The target is ribosomal protein L7Ae from Veillonellaceae.

Target sequence: MKFESNRRGKFMTLDELKASAFVVGLKETERAIDRGEAGHVFIALDCDDRISLPLRNVCAKAGISVTDDFTKKEIGRACGIKVKAASAAVLASR

Starting binder sequence: PVDVKSPEEAKKYLKELMKELGLTDPSYIAIIEDNIEIHEIENGPDGDWNKLYEELADVVEEFAEEEEAAKKKKQ

Predicted structure:
């Protein structure tokens, strides 16, 4: 059973990320955006601006909503890895 | 024990470990490289590369365990 998030607007929780189909990490997030597969993006609140601002700009241009309320450690853990992740992309709902 | 002196050595040694464990999917490389690069930006050239290497090696071993579990079929 999966959540449908098509009525959620711009905010998601880590529990919702964990329950979603997602990719994790900066490179995988950018790839999902480029392919038009990203429905929502998490950007870590504790990243240096040199990391976070370009990604935020890409999301804004693509019309993709962003959640930036969580740390790199929190995002990584929600994605099931023991490593920090500066971003994650929720793939479009099925 | 590994003596890691640079982000380049960290990348090299972690890639060797992944090869030894049969992890060839580029997505493993990508998240490992993301972490090394972010660590360098946030901590500068004086980062603790040995500690970072140890943490990421644990992640690589976990990736290998997950792949082995996914291969589970009737034996």
């Amino acid at each position: 059973m999966k959540f449908e998030s098509n009525r959620r607007g711009k905010f998601m929780t880590l529990d919702e990320l964990k329950a979603s189909a997602f990719v994790v990490g900066l490179k995988e997030t950018e790839r999902a955006i480029d392919r038009g597969e990203a429905g929502h993006v998490f950007i870590a609140l504790d990243c240096d601006d040199r990391i976070s601002l370009p990604l935020r700009n890409v999301c804004a241009k693509a019309g993709i909503s962003v959640t930036d309320d969580f740390t790199k450690k929190e995002i990584g853990r929600a994605c099931g890895i023991k490593v920090k992740a500066a971003s994650a992309a929720v793939l479009a709902s099925r | 024990p590994v003596d890691v002196k640079s982000p380049e050595e960290a990348k090299k040694y972690l890639k060797e470990l992944m090869k030894e464990l049969g992890l060839t999917d580029p997505s493993y490389i990508a998240i490992i490289e993301d972490n090394i690069e972010i660590h360098e930006i946030e901590n500068g050239p004086d980062g603790d590369w040995n500690k970072l290497y140890e943490e990421l090696a644990d992640v690589v071993e976990e990736f290998a365990e997950e792949e082995e579990a996914a291969k589970k079929k009737k034996q």

All structures and outcomes described here are computed predictions, and none has been measured.

## Candidate 1

The starting design, which serves as the first reference, receives D34E and N35M. Predicted binding is weaker. In the reference, binder Asp34 hydrogen-bonds to the backbone of target Leu26 and forms a salt bridge with Lys27, while binder Asn35 bonds to the backbone of target Lys84. The candidate cannot be placed reliably, but both backbone bonds plausibly depend on short polar side chains.

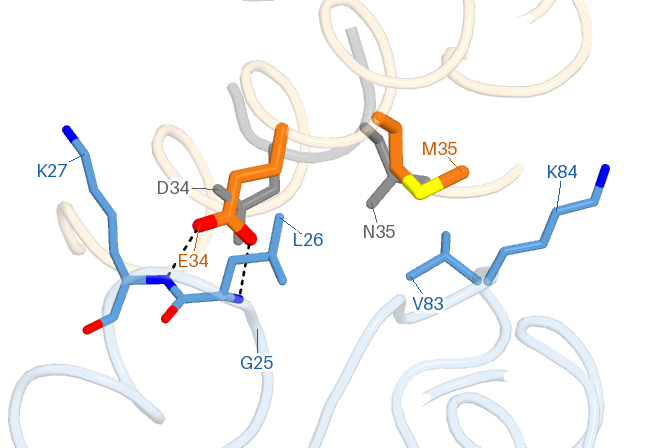
D34E and N35M beside target Leu26, Lys27, Val83 and Lys84, with old side chains in gray, new ones in orange and target residues in blue. Throughout, dashed lines are the polar contacts of just the one model drawn; a bond that most other predictions lack is treated as absent in the text.

## Candidate 2

With S27K, I31S, N35Y and E37Q, the design is expected to be a much weaker binder. Its position on the target is uncertain, so only the former contacts offer clues. Binder Ile31 rests against target Ile81 and Val83, a hydrophobic patch that serine would cover poorly. Glutamine cannot keep the salt bridge from binder Glu37 to target Lys27, and tyrosine may be too bulky to replace Asn35.

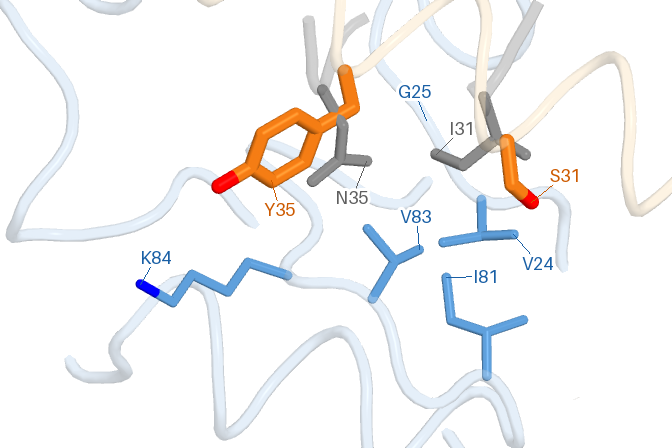
I31S and N35Y near target Ile81, Val83 and Lys84.

## Candidate 3

The combination of N35Y, I38V and I41R is expected to reduce affinity. In the reference, binder Ile38 lies against target Leu26 and Ile51, and binder Ile41 against target Asp48 and Ile51. No dependable complex emerges for the candidate. A charge beside Ile51 or the loss of the binder's Asn35 hydrogen bond could be responsible.

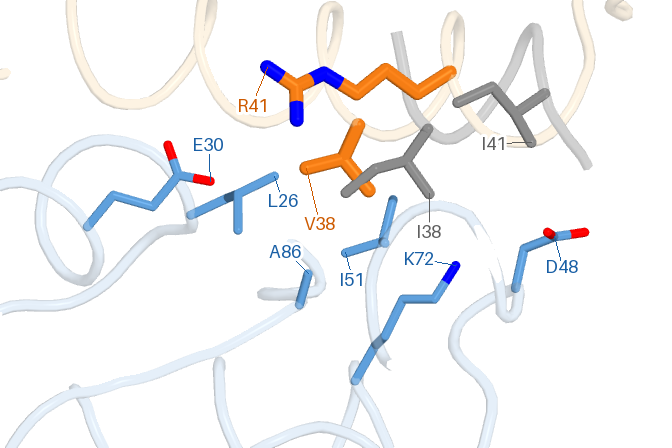
I38V and I41R with target Leu26, Asp48 and Ile51.

## Candidate 4

This candidate carries A30G, E42Q and E62N, and its predicted binding is greatly reduced. It gives up two acidic residues that face target lysines: Glu42, which pairs with Lys72, and Glu62, which leans on Lys82. Glycine also tends to destabilize helices. Either effect may contribute, although the new interface is too uncertain to inspect.

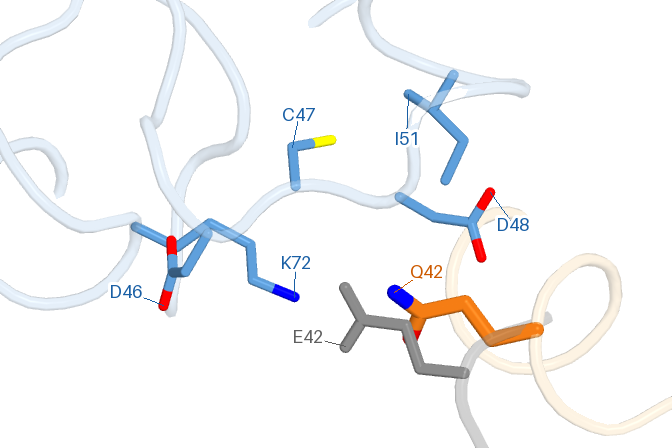
E42Q among target Asp48, Ile51 and Lys72.

## Candidate 5

D34S, I38K, E42L and L56K are introduced together. Predicted binding is much weaker, and no binding mode is well defined. The mutations remove the charges with which binder Asp34 and Glu42 engage target Lys27 and Lys72. They also put lysine where binder Ile38 meets target Leu26 and Ile51, a nonpolar site in which burying a charge is probably costly.

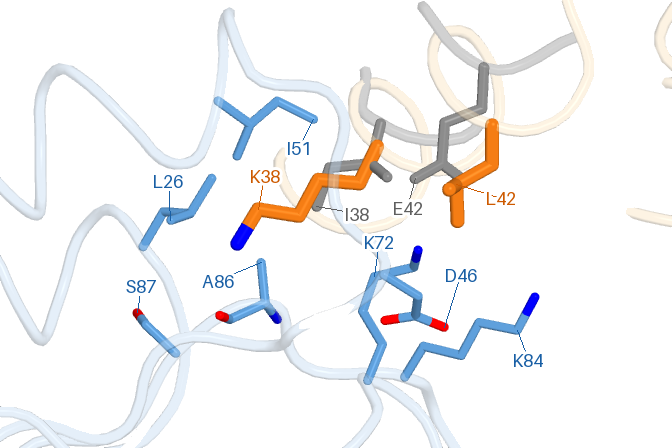
I38K and E42L, overlaid on the reference pose, near target Leu26, Ile51 and Lys72.

## Candidate 6

Pairing I38V with E40D is expected to enhance affinity, and this candidate becomes the reference. The smaller Val38 keeps its contact with target Ile51 but no longer reaches Leu26. Binder position 40 has no lasting contact with the target as either glutamate or aspartate. The contacts therefore do not explain the gain, though they suggest that valine is tolerated at position 38.

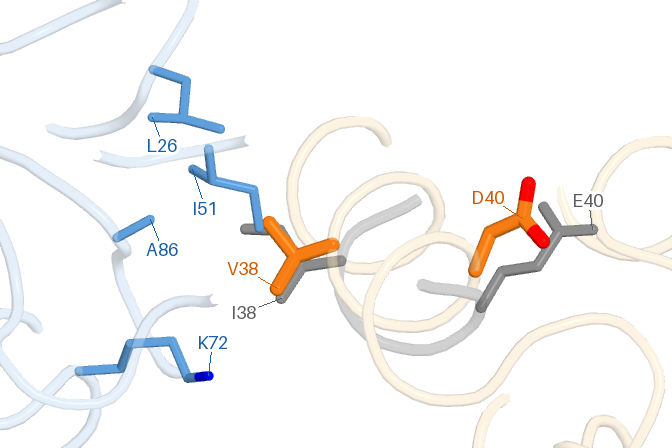
I38V and E40D, shown with target Leu26 and Ile51.

## Candidate 7

A30D, V38I, E54K and E68K are applied to the new reference. Predicted binding is improved, and all four are carried forward alongside E40D. Like the alanine before it, binder Asp30 touches target Lys27, and it adds a salt bridge to Arg31 despite lying near the negative Glu28. The restored Ile38 regains target Leu26, while binder Lys54 and Lys68 stay off the interface. The extra pairing and packing may both help, but neither is tested alone.

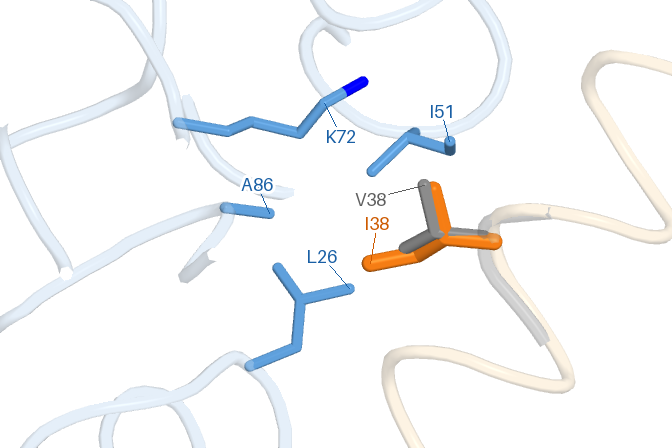
V38I beside target Leu26, Ile51 and Ala86.

## Candidate 8

After I31M, E37D and E62R, predicted binding is far weaker. Binder Met31 keeps the isoleucine's contacts and extends to target Val24 and Gly25, but two salt bridges disappear. The shorter Asp37 only grazes target Lys27, and Arg62 sets a positive charge against target Lys82. Poorer charge complementarity is a likely cause, and it leaves the effect of methionine unresolved.

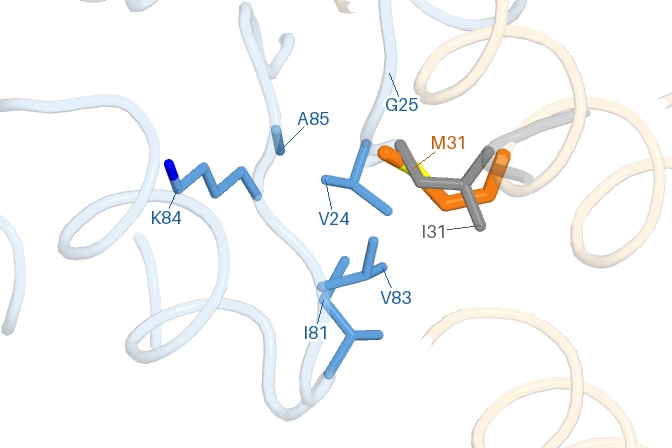
I31M among target Val24, Gly25, Ile81, Val83 and Ala85.

## Candidate 9

The mutations I31T, E33D, D34E and V59I are expected to reduce affinity sharply. Binder Thr31 retains target Val83 but loses Ile81 and Ala85. Binder Glu34 bonds to the backbone of target Lys27 instead of Leu26, and the salt bridges from binder positions 30, 34 and 37 are all lost. Although Ile59 gains contact with target Lys82, these conservative substitutions appear to upset a closely fitted polar network.

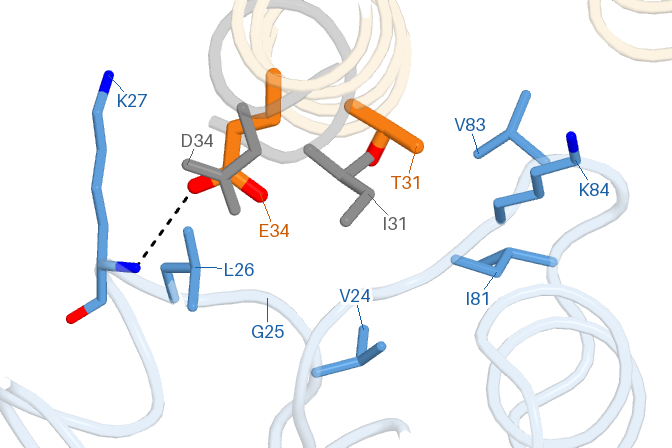
D34E and I31T near target Gly25, Leu26, Lys27, Ile81 and Val83.

## Candidate 10

A design bearing E37V and I41E is expected to be a far weaker binder. Val37 loses the salt bridge to target Lys27, which also parts from binder Asp34 and pairs with Glu33 instead. Where binder Ile41 covered target Asp48, Arg50 and Ile51, glutamate packs only against Ile51 and brings its charge close to Asp48. Repulsion there probably compounds the lost contacts.

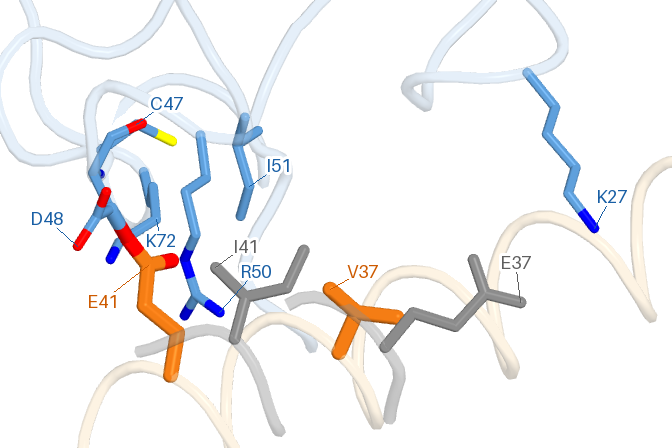
I41E and E37V with target Lys27, Asp48, Arg50 and Ile51.

## Candidate 11

E33D and E42D each shorten an acidic side chain, and predicted binding is reduced. Binder position 33 remains marginal to the interface. Asp42 still pairs with target Lys72, but lacks the glutamate's hydrogen bond to the Asp48 backbone and its packing against Asp48 and Ile51. Binder Glu37 also loses its salt bridge. Position 42 thus seems to need reach as well as charge.

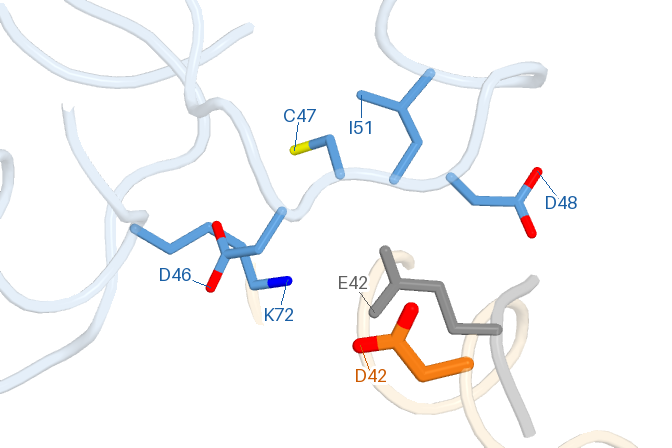
E42D next to target Asp48, Ile51 and Lys72.

## Candidate 12

When I31Q and E62S are combined, predicted binding is much weaker. Binder Gln31 holds on to target Ile81 but not Val83 or Ala85, consistent with a polar amide suiting this nonpolar patch poorly. Ser62 trades a salt bridge with target Lys82 for a hydrogen bond, and binder Phe63 comes away from target Ile81.

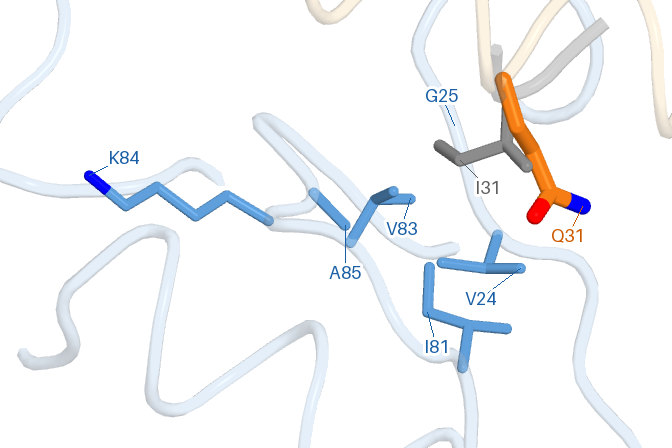
I31Q facing target Ile81, Val83 and Ala85.

## Candidate 13

With V2P, E8K and Y28K, the candidate is expected to be a stronger binder, and it replaces the reference. Of the new residues, only Lys28 approaches the target, brushing Ile81. Binder Ile31 exchanges target Ala85 for Val24, and binder Asn35 loses its contact with target Val83. These small shifts do not account for the gain, which may instead involve the binder's fold or overall charge.

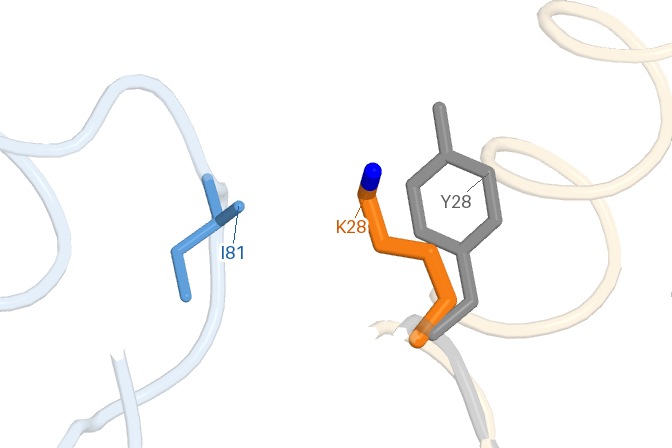
Y28K near target Ile81.

## Candidate 14

N35V and I41K together are expected to reduce affinity greatly. Binder Val35 sits against target Val83, but its side chain cannot make the asparagine's hydrogen bond to the Lys84 backbone. Binder Lys41 keeps a backbone hydrogen bond to target Arg50 and contact with Ile51, yet no longer packs against Asp48 or Arg50. The result suggests a preference for a polar group at position 35 and a nonpolar one at 41.

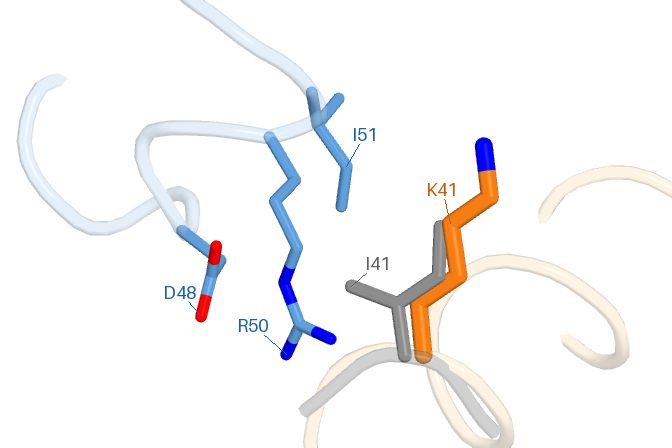
I41K beside target Asp48, Arg50 and Ile51.

## Candidate 15

The binder next receives V59A and K72A. Predicted binding is essentially unchanged, and the reference is retained. Ala59 makes only glancing contact with target Val83, against which the valine was packed, and the binder's own position 72 lies outside the interface. The contact at position 59 appears to contribute little.

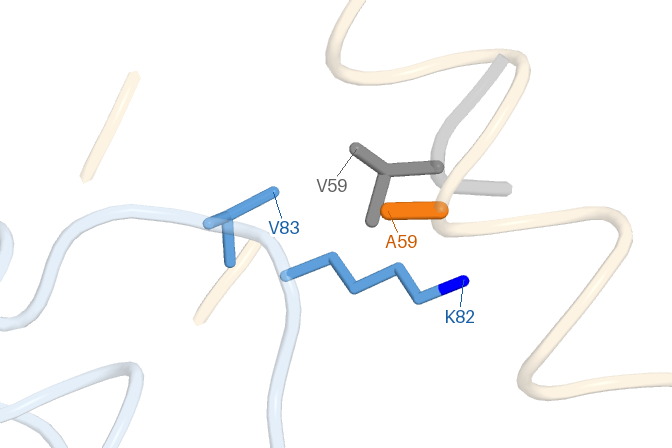
V59A with target Lys82 and Val83.

## Candidate 16

For the candidate with E33Q, N35E, E37D and E62D, predicted binding is weaker. Binder Glu35 touches target Val83 but lacks the bond to the Lys84 backbone, and Asp62 scarcely reaches target Lys82. Gln33 remains peripheral, while Asp37 here preserves the salt bridge to target Lys27. Positions 35 and 62 are therefore the likelier causes, along with binder Ile38 slipping off target Leu26.

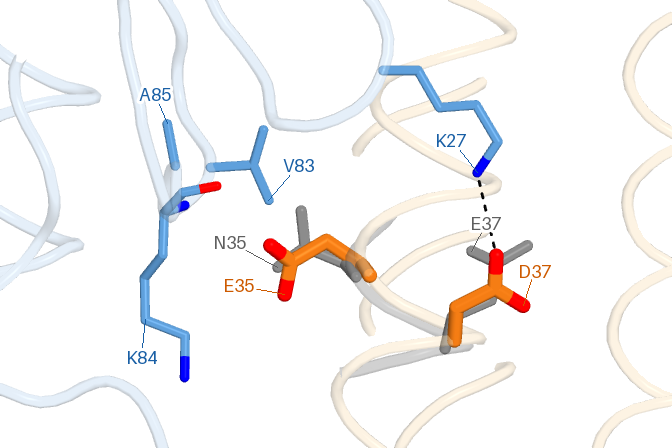
N35E and E37D near target Lys27, Val83 and Lys84.

## Candidate 17

D30I, I38M, E42M and E62K yield what is expected to be a much weaker binder. The complex is too uncertain to assign new contacts. Methionine, however, cannot reproduce the salt bridge from binder Glu42 to target Lys72, and Lys62 would confront target Lys82 with a like charge. Removing acidic partners from these lysines probably accounts for part of the loss.

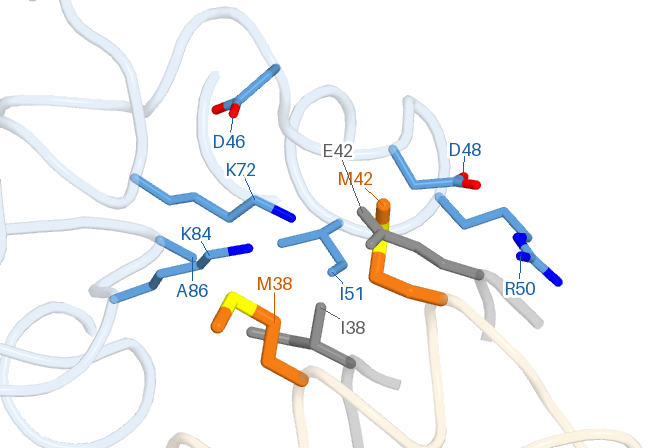
E42M and I38M among target Asp48, Ile51 and Lys72.

## Candidate 18

I41V and F63Y are made together, and predicted binding is reduced. Val41 keeps all the isoleucine's partners, but its neighbour Glu42 loses both the hydrogen bond to target Asp48 and its packing against Asp48 and Ile51. Binder Tyr63 gives up contact with target Ile81 for a hydrogen bond to the Lys82 backbone. That bond apparently does not offset the losses.

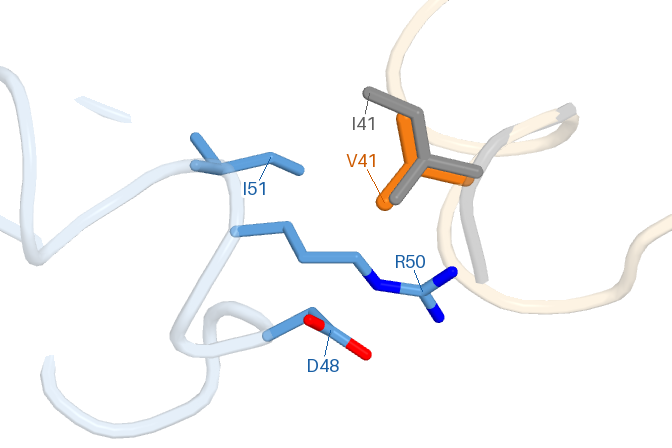
I41V against target Asp48, Arg50 and Ile51.

## Candidate 19

The set D34Q, V59I and E62D is expected to reduce affinity substantially. Binder Gln34 still bonds to the backbone of target Leu26 but, being neutral, forms no salt bridge with Lys27, which turns to binder Asp30. Ile59 stays on target Val83, and Asp62 pairs with target Lys82 without packing against it. Binder Ile31 also shifts from target Val24 and Ile81 to Val83 and Ala85. The missing charge at position 34 is a plausible cause, though it is not isolated.

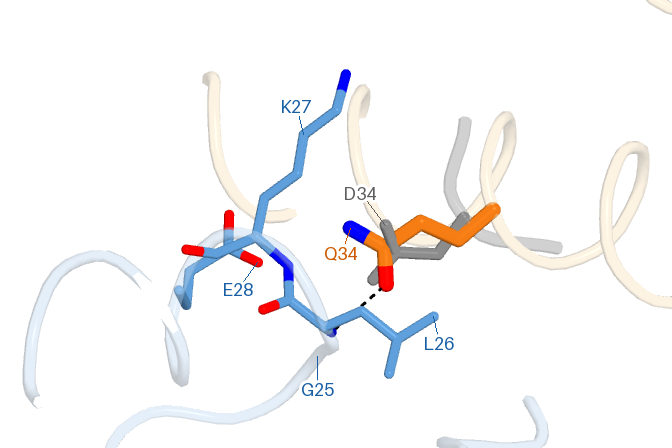
D34Q beside target Gly25, Leu26 and Lys27.

## The final design and the target's preferences

Candidate 13 is the best design overall, and its predicted binding is much stronger than that of the starting design. It carries V2P, E8K, Y28K, A30D, E40D, E54K and E68K, and its interface is modelled with confidence.

Final binder sequence: PPDVKSPKEAKKYLKELMKELGLTDPSKIDIIEDNIEIHDIENGPDGDWNKLYKELADVVEEFAEEEKAAKKKKQ

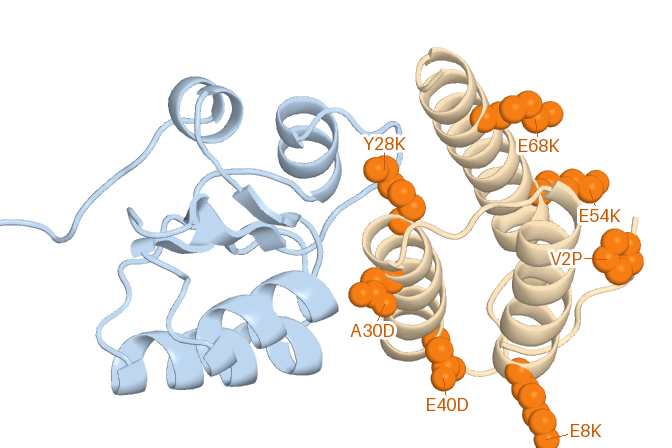
The final complex, with the target in pale blue, the binder in pale orange and side chains that differ from the start as orange spheres.

The predictions favor a binder whose second helix carries most of the interface, supported by the third. Acidic residues meet the target's lysines: binder Asp34 and Glu37 pair with Lys27, Glu42 with Lys72, and Glu62 with Lys82. Side-chain length seems to matter especially where the binder bonds to the target's backbone, as Asp34 does at Leu26, Asn35 at Lys84 and Glu42 at Asp48.

Between these polar contacts, branched hydrophobic residues are favored. Binder Ile31 covers target Val24 and Ile81, helped at Ile81 by binder Phe63, while binder Ile38 and Ile41 flank target Ile51. Position 38 also accepts valine, and position 59 tolerates alanine. The retained mutations all lie at the edge of this interface or outside it.

The predictions disfavor polar residues at binder position 31, charges at 38 or 41, positive residues at 62, and the replacements tried for Asp34, Asn35 and Glu42, including conservative ones. Because every candidate combines mutations, these preferences remain inferences from recurring patterns.